Engineer: The target is a DUF1816 domain-containing protein from Cyanophyceae: MHSTETITEPLELAWWVEIMTVFPRCSYFFGPFMSAEEADRSKAGYIEDLEQEGSQVMFAQVKWCQPPELTIVEHQVFSKG

The starting antibody Fv, numbered sequentially along each chain, is: VH: QVQLVQSGAEVKKPGESVKVSCKASGYTFTNYFMHWVRQAPGQGLEWMGWIYARQDRTQYNEKFKGRVTITADKSTSTAYMELSSLRSEDTAVYYCARTYSGALYWGQGTTVTVSS VL: DIQMTQSPSSLSASVGDRVTITCKASQNISNFLAWYQQKPGKAPKLLISSYIPSVSGVPSRFSGSGSGTDFTLTISSLQPEDFATYFCQQHKSSPLTFGQGTKVEIK

This is the structural model for those sequences.
Amino acid sequence: MHSTETITEPLELAWWVEIMTVFPRCSYFFGPFMSAEEADRSKAGYIEDLEQEGSQVMFAQVKWCQPPELTIVEHQVFSKG
Amino acid sequence: QVQLVQSGAEVKKPGESVKVSCKASGYTFTNYFMHWVRQAPGQGLEWMGWIYARQDRTQYNEKFKGRVTITADKSTSTAYMELSSLRSEDTAVYYCARTYSGALYWGQGTTVTVSS
Amino acid sequence: DIQMTQSPSSLSASVGDRVTITCKASQNISNFLAWYQQKPGKAPKLLISSYIPSVSGVPSRFSGSGSGTDFTLTISSLQPEDFATYFCQQHKSSPLTFGQGTKVEIK
């Protein structure tokens, strides 16, 4: 067993690759990256990794953000009008 | 309180190497990029590279790629910059600086003098 | 690489003056810009950042404006402790780049 980072600081406001999958319905954040270009260069590899695990990627984008967490499970049920 | 405390001044001869340390405290060292930036006497600021210690990622300014090595020791929250094959034009103050929301917070600087 | 160009390179001003320093990026950097103050023999100190609304310990006489390629640092009423060199810095892309600096001197 090795020491892990257990301090719950917020994730950094930085460039991240966000990938949303259809099945399972999840948003994944990969990063942080120092620049949008670095993030863009890494994007295809993350898509490939998720697809090799059996996920279907709906979209991927590079964004400047502070993610709440690295994986967000999207099981939202919206109110219907 | 966030602090970056750098090692003391160095006097070197051309052809030698120098290794400057930067000990971080007051934050989780591995969660932020650490940059190295230098400033020659009377000159502006020149970015040398960064390390992201959690993932052992580095990027170097191409001007210095091949002569600069940036490393980190996670157990001591310390970053290092080593510059090899020193020349007189490498005489400068060397700063470490961490990111916070994209901006830089700086260490006190380490003067490196390269002279015959 | 994104080149950052400051104007002027130096200026002389009196205590109480309004001082304006400009910084121009060679390509659009949106608002990914920071300003630093550096006194002789000291490290740069953060003054203004788009993503830090109020930098601790920085007097309200310092303000920043602009987006895209043209940015301005304003000191509304210059004080004796404000005589220093000021740098802008872009953090949109690597390599990180700095303006050449603006030295503010006492007249």

How does it sit?

Analyst: VH covers the target's loop residues Glu9, Glu12, Leu13 and Gly31 through Met34, and reaches helical Glu38. VL lies against the target's strand residues Trp15 and Trp64 and also meets Leu13 and Met34. Every structure and outcome here is a computed prediction, not an experimental measurement.

Engineer: Take VH Tyr52→Val with VH Thr99→Ile. Tyr52, in CDR-H2, rests on target Pro32; Thr99, in CDR-H3, hydrogen-bonds to target Glu12 and touches Met34.

Analyst: The variant scores far below the start, with no reliable placement on the target. Valine lacks a ring to lay against proline, and isoleucine lacks the hydroxyl, so either could be responsible.

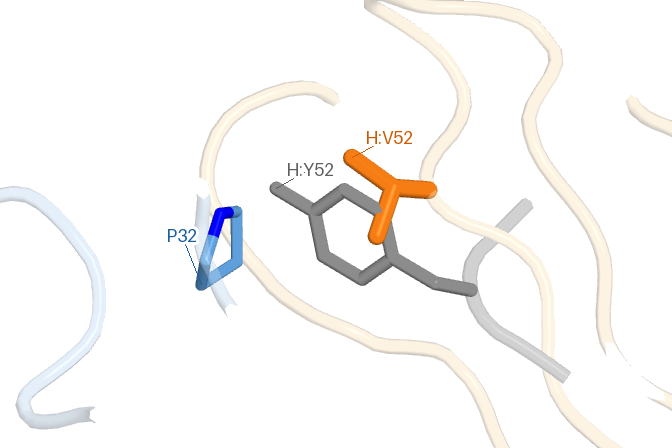
VH Tyr52→Val beside target Pro32, with the old side chain gray, the new one orange and target residues blue. These views use one predicted model apiece and draw its polar contacts as dashes; some don't hold up in repeat predictions, and the text doesn't count them.

Engineer: What about VH Tyr52→Gly with VL Tyr51→Pro? The VL tyrosine, in CDR-L2, lies against target Leu13 and Trp64.

Analyst: Predicted binding is much weaker, and the pose is uncertain. Removing both rings probably strips away too much hydrophobic surface.

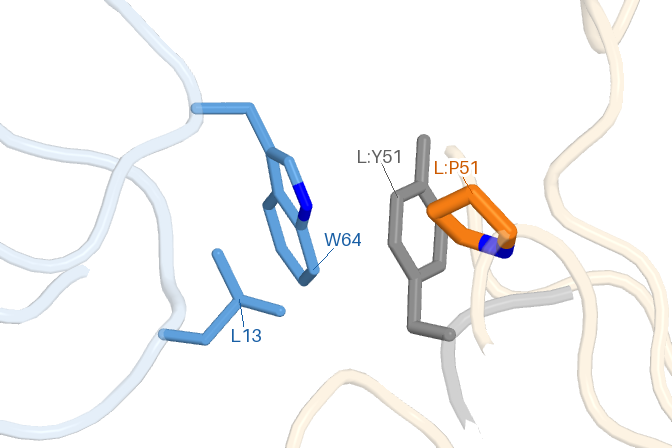
VL Tyr51→Pro near target Leu13 and Trp64, overlaid on the earlier pose.

Engineer: And VH Phe33→Met with VH His35→Phe, in CDR-H1? Phe33 contacts target Glu12, Pro32, Phe33 and Met34; His35 also meets Met34.

Analyst: This ranks far lower, without a dependable pose. Both substitutions reshape the pocket around target Met34, suggesting that hydrophobicity alone is insufficient there.

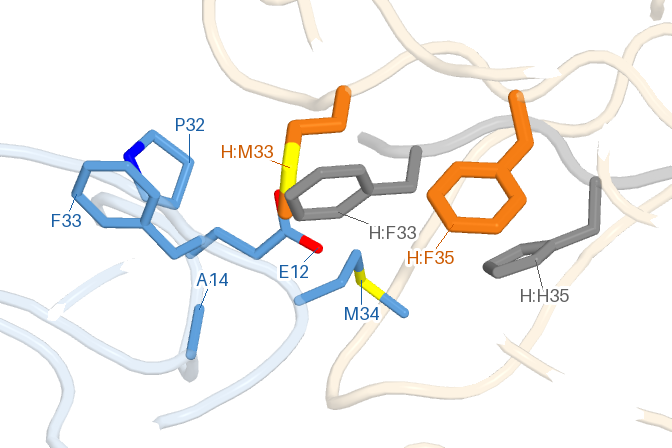
VH Phe33→Met and His35→Phe with target Glu12, Ala14, Pro32, Phe33 and Met34.

Engineer: Suppose VH Phe33→Trp comes with VL Ser94→Lys, where the CDR-L3 serine grazes target Ser35.

Analyst: The pair is expected to hurt badly, and no clear binding mode emerges. Tryptophan may crowd the target loop, though the long, charged lysine could also interfere.

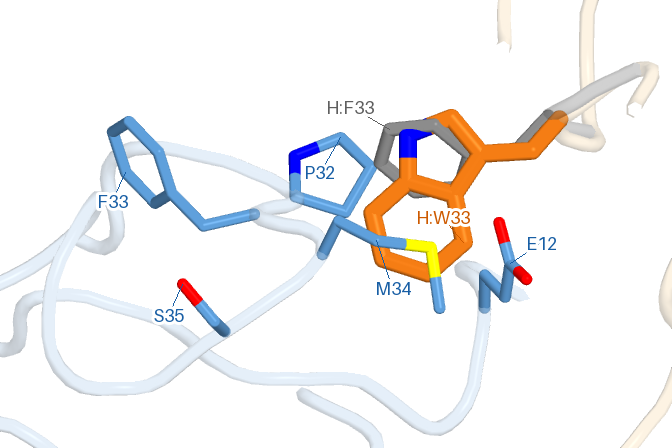
VH Phe33→Trp near target Glu12 and Pro32 through Ser35, overlaid on the earlier pose.

Engineer: How about VH Thr28→Arg with VH Arg57→Ile? Thr28 hydrogen-bonds to target Glu9 through backbone and side chain. Arg57, in CDR-H2, bonds to the target's Pro32 backbone and forms a salt bridge with Glu38.

Analyst: It is a much poorer predicted binder, with its position unresolved. Isoleucine can make neither of Arg57's bonds, and an arginine near target Glu9 apparently does not compensate.

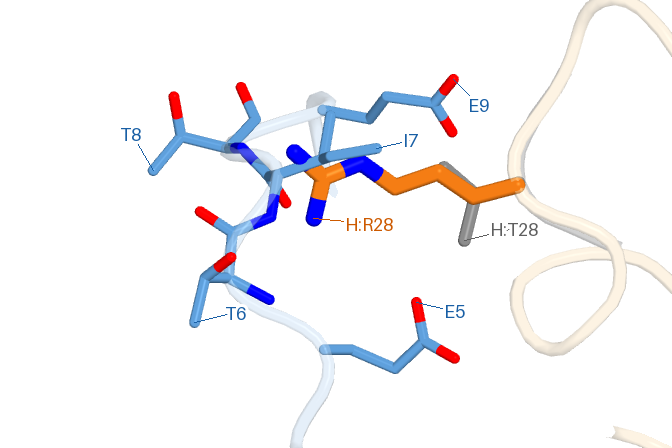
VH Thr28→Arg near target Glu5 through Glu9, overlaid on the earlier pose.

Engineer: Consider VH Arg57→Leu with VH Gly102→Pro. That CDR-H3 glycine only brushes target Leu13 and Trp64.

Analyst: The variant scores far below the current lead and has no convincing pose. Leucine cannot form the salt bridge, while proline may distort CDR-H3.

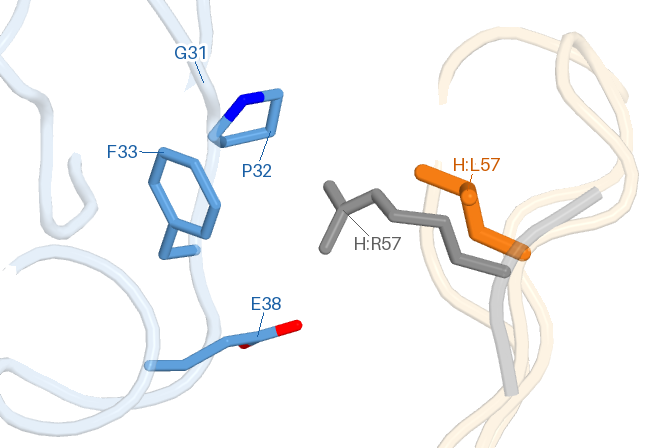
VH Arg57→Leu near target Gly31, Pro32, Phe33 and Glu38, overlaid on the earlier pose.

Engineer: And VH Arg57→Thr with VH Gly102→Glu, at those same contacts?

Analyst: Predicted binding is again far weaker, with no trustworthy placement. Threonine lacks arginine's reach and charge, and glutamate brings charge toward a hydrophobic patch. The recurring losses implicate Arg57, although it never changes alone.

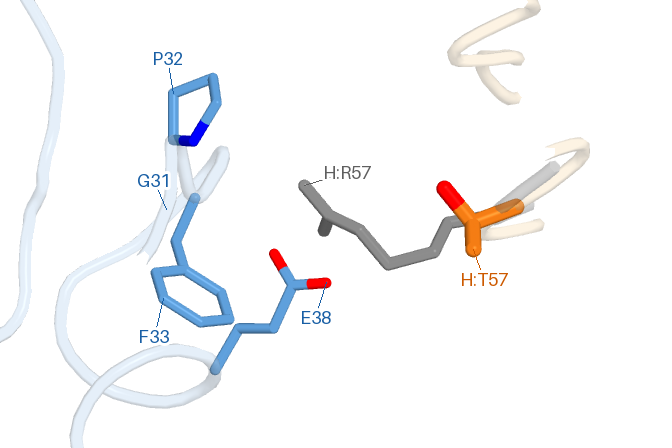
VH Arg57→Thr near target Gly31, Pro32, Phe33 and Glu38, overlaid on the earlier pose.

Engineer: What of VH Arg54→Leu with VL Phe32→Leu? Arg54 has no consistent target contact; Phe32, in CDR-L1, lies against target Trp15 and Trp64.

Analyst: That ranks lower. VH Leu54 makes no lasting contact either, while VL Leu32 keeps target Trp64 but loses Trp15. VH Trp50 also loses its packing against target Glu38. Leucine seems too small to span both tryptophans.

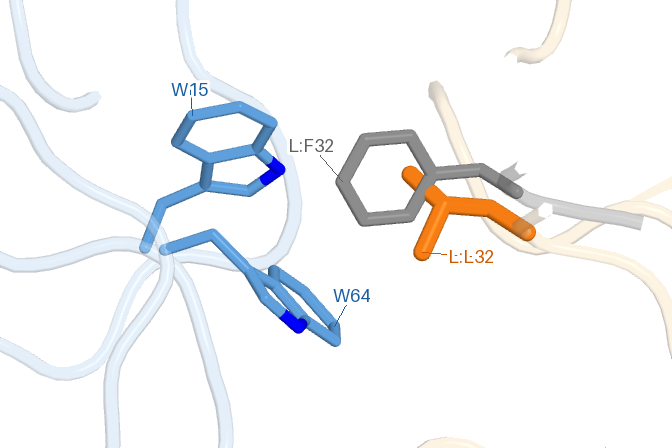
VL Phe32→Leu beside target Trp15 and Trp64.

Engineer: Take VH Tyr32→His with VH Tyr100→Asp. Tyr32, in CDR-H1, leans on target Glu12; Tyr100, in CDR-H3, has no persistent contact.

Analyst: This scores above the start and becomes the current lead, carrying both substitutions forward. His32 hydrogen-bonds to target Glu9, and Asp100 just skims Glu12. The new bond may contribute, but the contacts offer no reason for aspartate to help beside a glutamate.

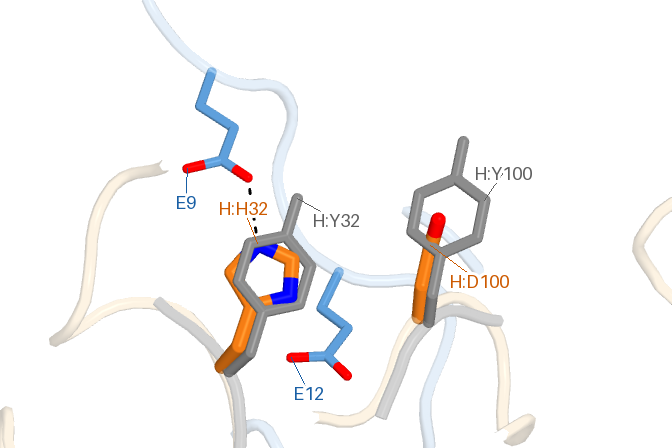
VH Tyr32→His and Tyr100→Asp with target Glu9 and Glu12.

Engineer: What about VH Phe33→Ile with VH Ser101→Leu? Phe33 covers target Glu12 and Pro32 through Met34, and Ser101 touches target Leu13.

Analyst: The result is a far poorer predicted binder. Leu101 still meets target Leu13, but Ile33 retains only Pro32 and Met34. VH Gln55 loses its bond to the target's Gly31 backbone, and VH Arg57 bonds there instead, losing its salt bridge. New hydrogen bonds from VH His32 to target Glu12 and VH Gln59 to target Glu38 seemingly cannot make up for this. Losing the flat ring may unsettle the neighboring contacts.

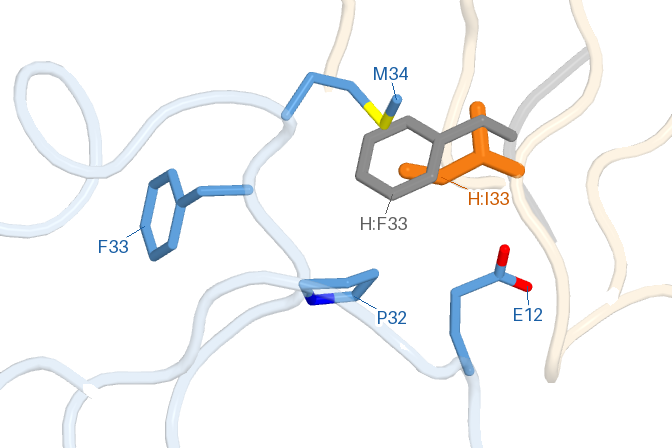
VH Phe33→Ile with target Glu12, Pro32, Phe33 and Met34.

Engineer: And VL Phe32→Ile with VL Ser94→Gln? The old residues respectively span the target's two tryptophans and graze its Ser35.

Analyst: They are expected to hurt. Gln94 packs against target Met34 and hydrogen-bonds to Ser35. VH His32 and Thr99 gain bonds to target Glu12, and the VL Lys92 backbone gains one to target Trp15. Yet Ile32 loses the Trp15 packing, as leucine does, and VH Ser101 leaves target Leu13. Aromatic coverage may matter more here than extra hydrogen bonds.

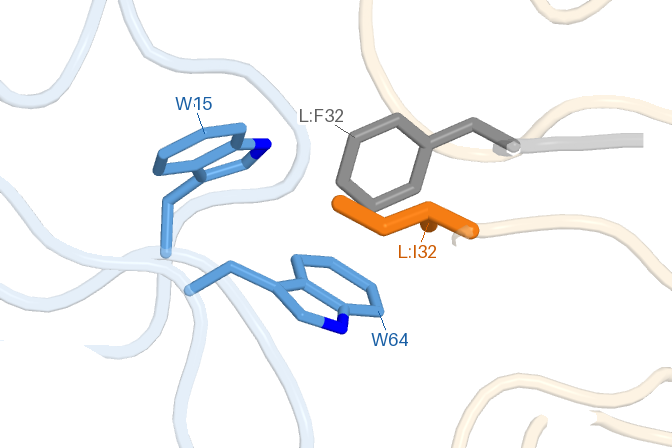
VL Phe32→Ile beside target Trp15 and Trp64.

Engineer: Consider VL His91→Phe with VL Leu96→Phe, in CDR-L3. His91 contacts target Trp64, and Leu96 contacts target Met34.

Analyst: Predicted binding is stronger, so both join the current lead. Each phenylalanine keeps its predecessor's partner. VH Asn31 gains a hydrogen bond to target Glu9, while VH Thr99 bonds to target Glu12 and packs against Met34. Broad nonpolar rings plausibly fit tryptophan and methionine more snugly, though their separate contributions are unknown.

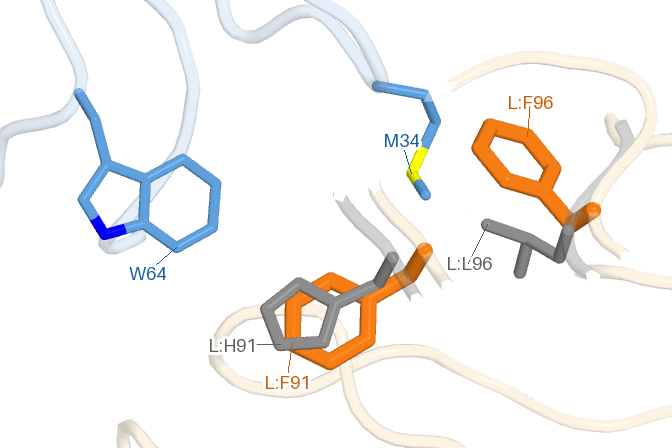
VL His91→Phe and Leu96→Phe with target Met34 and Trp64.

Engineer: How about VH Phe33→Trp with VH His35→Lys? Phe33 now covers target Pro32 through Met34, and His35 still touches Met34.

Analyst: The variant ranks much lower and cannot be placed reliably. Tryptophan may again be too bulky, and lysine would put a charge against the target's nonpolar methionine.

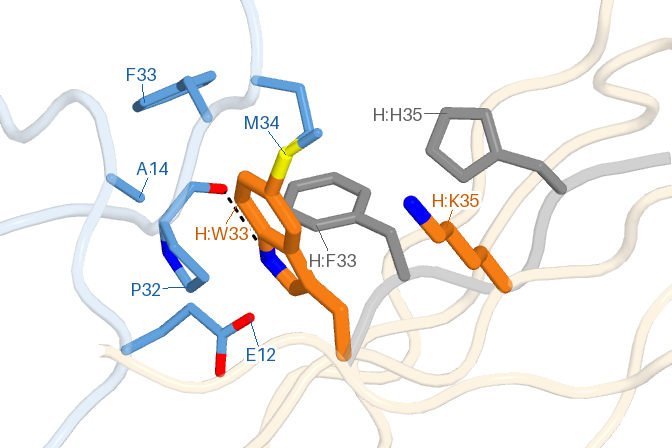
VH Phe33→Trp and His35→Lys with target Glu12, Ala14, Pro32, Phe33 and Met34.

Engineer: Suppose VH His35→Gln accompanies VH Gly102→Ser, changing the contact with target Met34 and the faint ones with Leu13 and Trp64.

Analyst: It scores far below the current lead, with no settled pose. Even these modest changes may disturb a tight fit: glutamine lacks histidine's compact ring, and position 102 may have no room for a side chain.

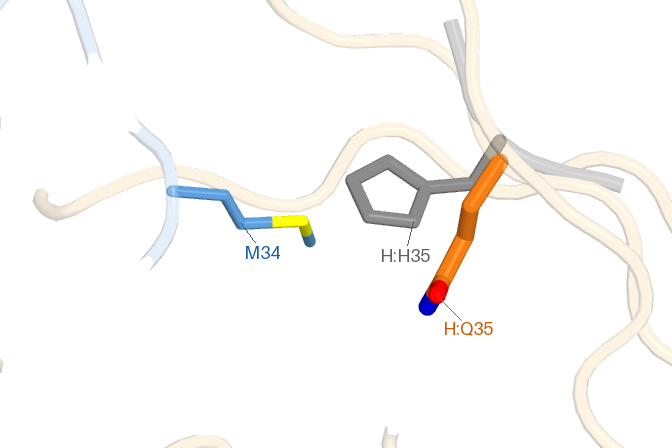
VH His35→Gln beside target Met34.

Engineer: What of VH His32→Tyr with VL Tyr51→Phe? His32 now only brushes target Glu12, while Tyr51 lies against target Leu13 and Trp64.

Analyst: They rank about level with the current lead, which stays. Tyr32 packs against target Glu12, and Phe51 keeps both partners. The VL hydroxyl therefore looks dispensable, as does the VH histidine, unless their effects cancel.

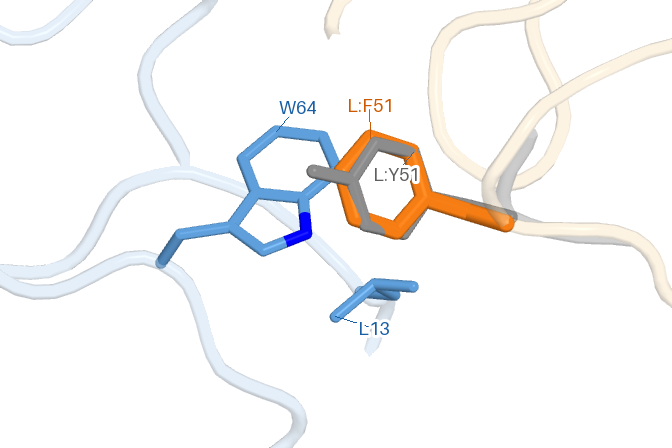
VL Tyr51→Phe beside target Leu13 and Trp64.

Engineer: And VH Asn31→Arg with VH Tyr52→Gly? Asn31 hydrogen-bonds to target Glu9, and Tyr52 rests on target Pro32.

Analyst: That makes a much poorer predicted binder, with an uncertain pose. Every variant removing the Tyr52 ring fares similarly, suggesting that the proline needs covering, though arginine may also disrupt the Glu9 bond.

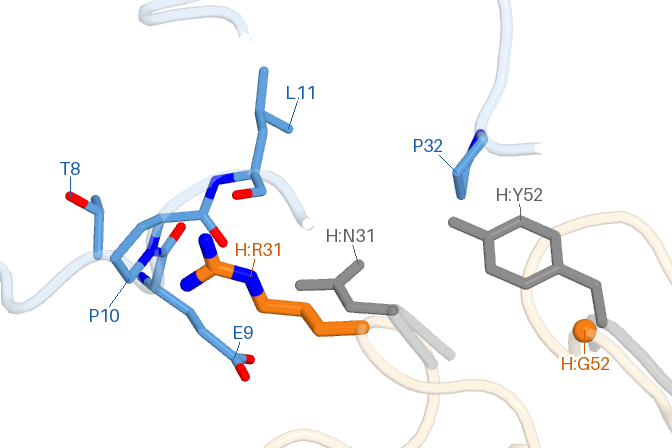
VH Asn31→Arg and Tyr52→Gly near target Thr8 through Leu11 and Pro32, overlaid on the earlier pose.

Engineer: Take VH Phe33→Asp with VL Ser93→Asn. Phe33 covers target Pro32 through Met34; Ser93 lightly touches target Ser35 and Glu37.

Analyst: Predicted binding is far weaker, and no credible pose remains. The likelier cause is aspartate, a short, charged side chain facing a hydrophobic stretch of an acidic site.

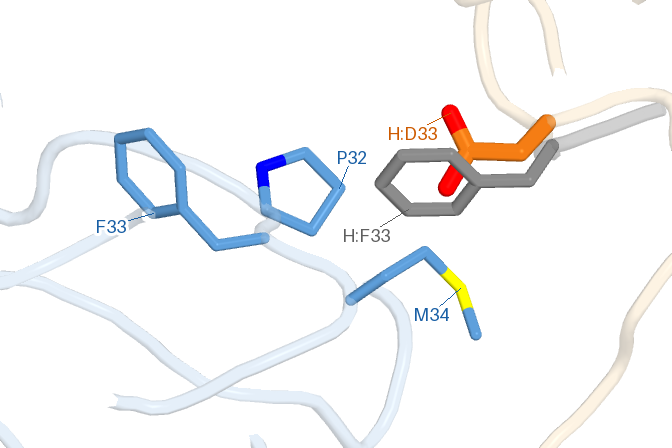
VH Phe33→Asp near target Pro32, Phe33 and Met34, overlaid on the earlier pose.

Engineer: What about VH His32→Tyr with VH Gln55→Gly? His32 skims target Glu12, and Gln55, in CDR-H2, hydrogen-bonds to the target's Gly31 backbone.

Analyst: The combination ranks lower. Tyr32 again packs against target Glu12, while Gly55 has no lasting contact. Since the same tyrosine appears in the level-ranking variant, the lost backbone bond is the more probable cause.

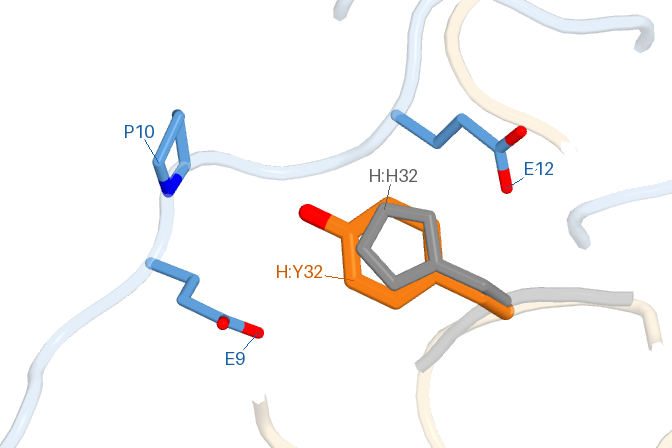
VH His32→Tyr with target Glu9, Pro10 and Glu12.

Engineer: Which design is best overall?

Analyst: The one carrying VH Tyr32→His and Tyr100→Asp with VL His91→Phe and Leu96→Phe. It scores far above the start, though its predicted interface is only moderately certain. Its sequence is: VH: QVQLVQSGAEVKKPGESVKVSCKASGYTFTNHFMHWVRQAPGQGLEWMGWIYARQDRTQYNEKFKGRVTITADKSTSTAYMELSSLRSEDTAVYYCARTDSGALYWGQGTTVTVSS VL: DIQMTQSPSSLSASVGDRVTITCKASQNISNFLAWYQQKPGKAPKLLISSYIPSVSGVPSRFSGSGSGTDFTLTISSLQPEDFATYFCQQFKSSPFTFGQGTKVEIK

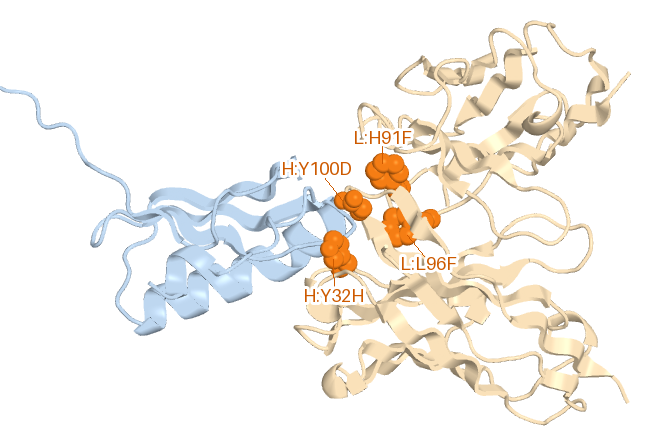
The final complex, with the target pale blue, the binder pale orange and side chains differing from the start as orange spheres.

Engineer: What does this target want from a binder?

Analyst: The predictions favor closely fitted rings on its hydrophobic patches. VH Phe33 and Tyr52 cover target Pro32, while VH Phe33, His35 and Trp50 join VL Phe96 around target Met34. VL Phe32 spans target Trp15 and Trp64, with VL Phe91 and either tyrosine or phenylalanine at VL 51 also meeting Trp64.

Around those patches, they favor hydrogen-bond donors: VH Thr28 and Asn31 for target Glu9, VH Thr99 for target Glu12, VH Gln55 for the target's Gly31 backbone, and positively charged VH Arg57 for its Pro32 backbone and Glu38.

They disfavor resizing VH Phe33, replacing VH His35 or Arg57, enlarging VH Gly102, putting charge against target Met34, and removing the rings at VH 52 or VL 32. Because the substitutions all come in pairs, each single-position preference remains an inference.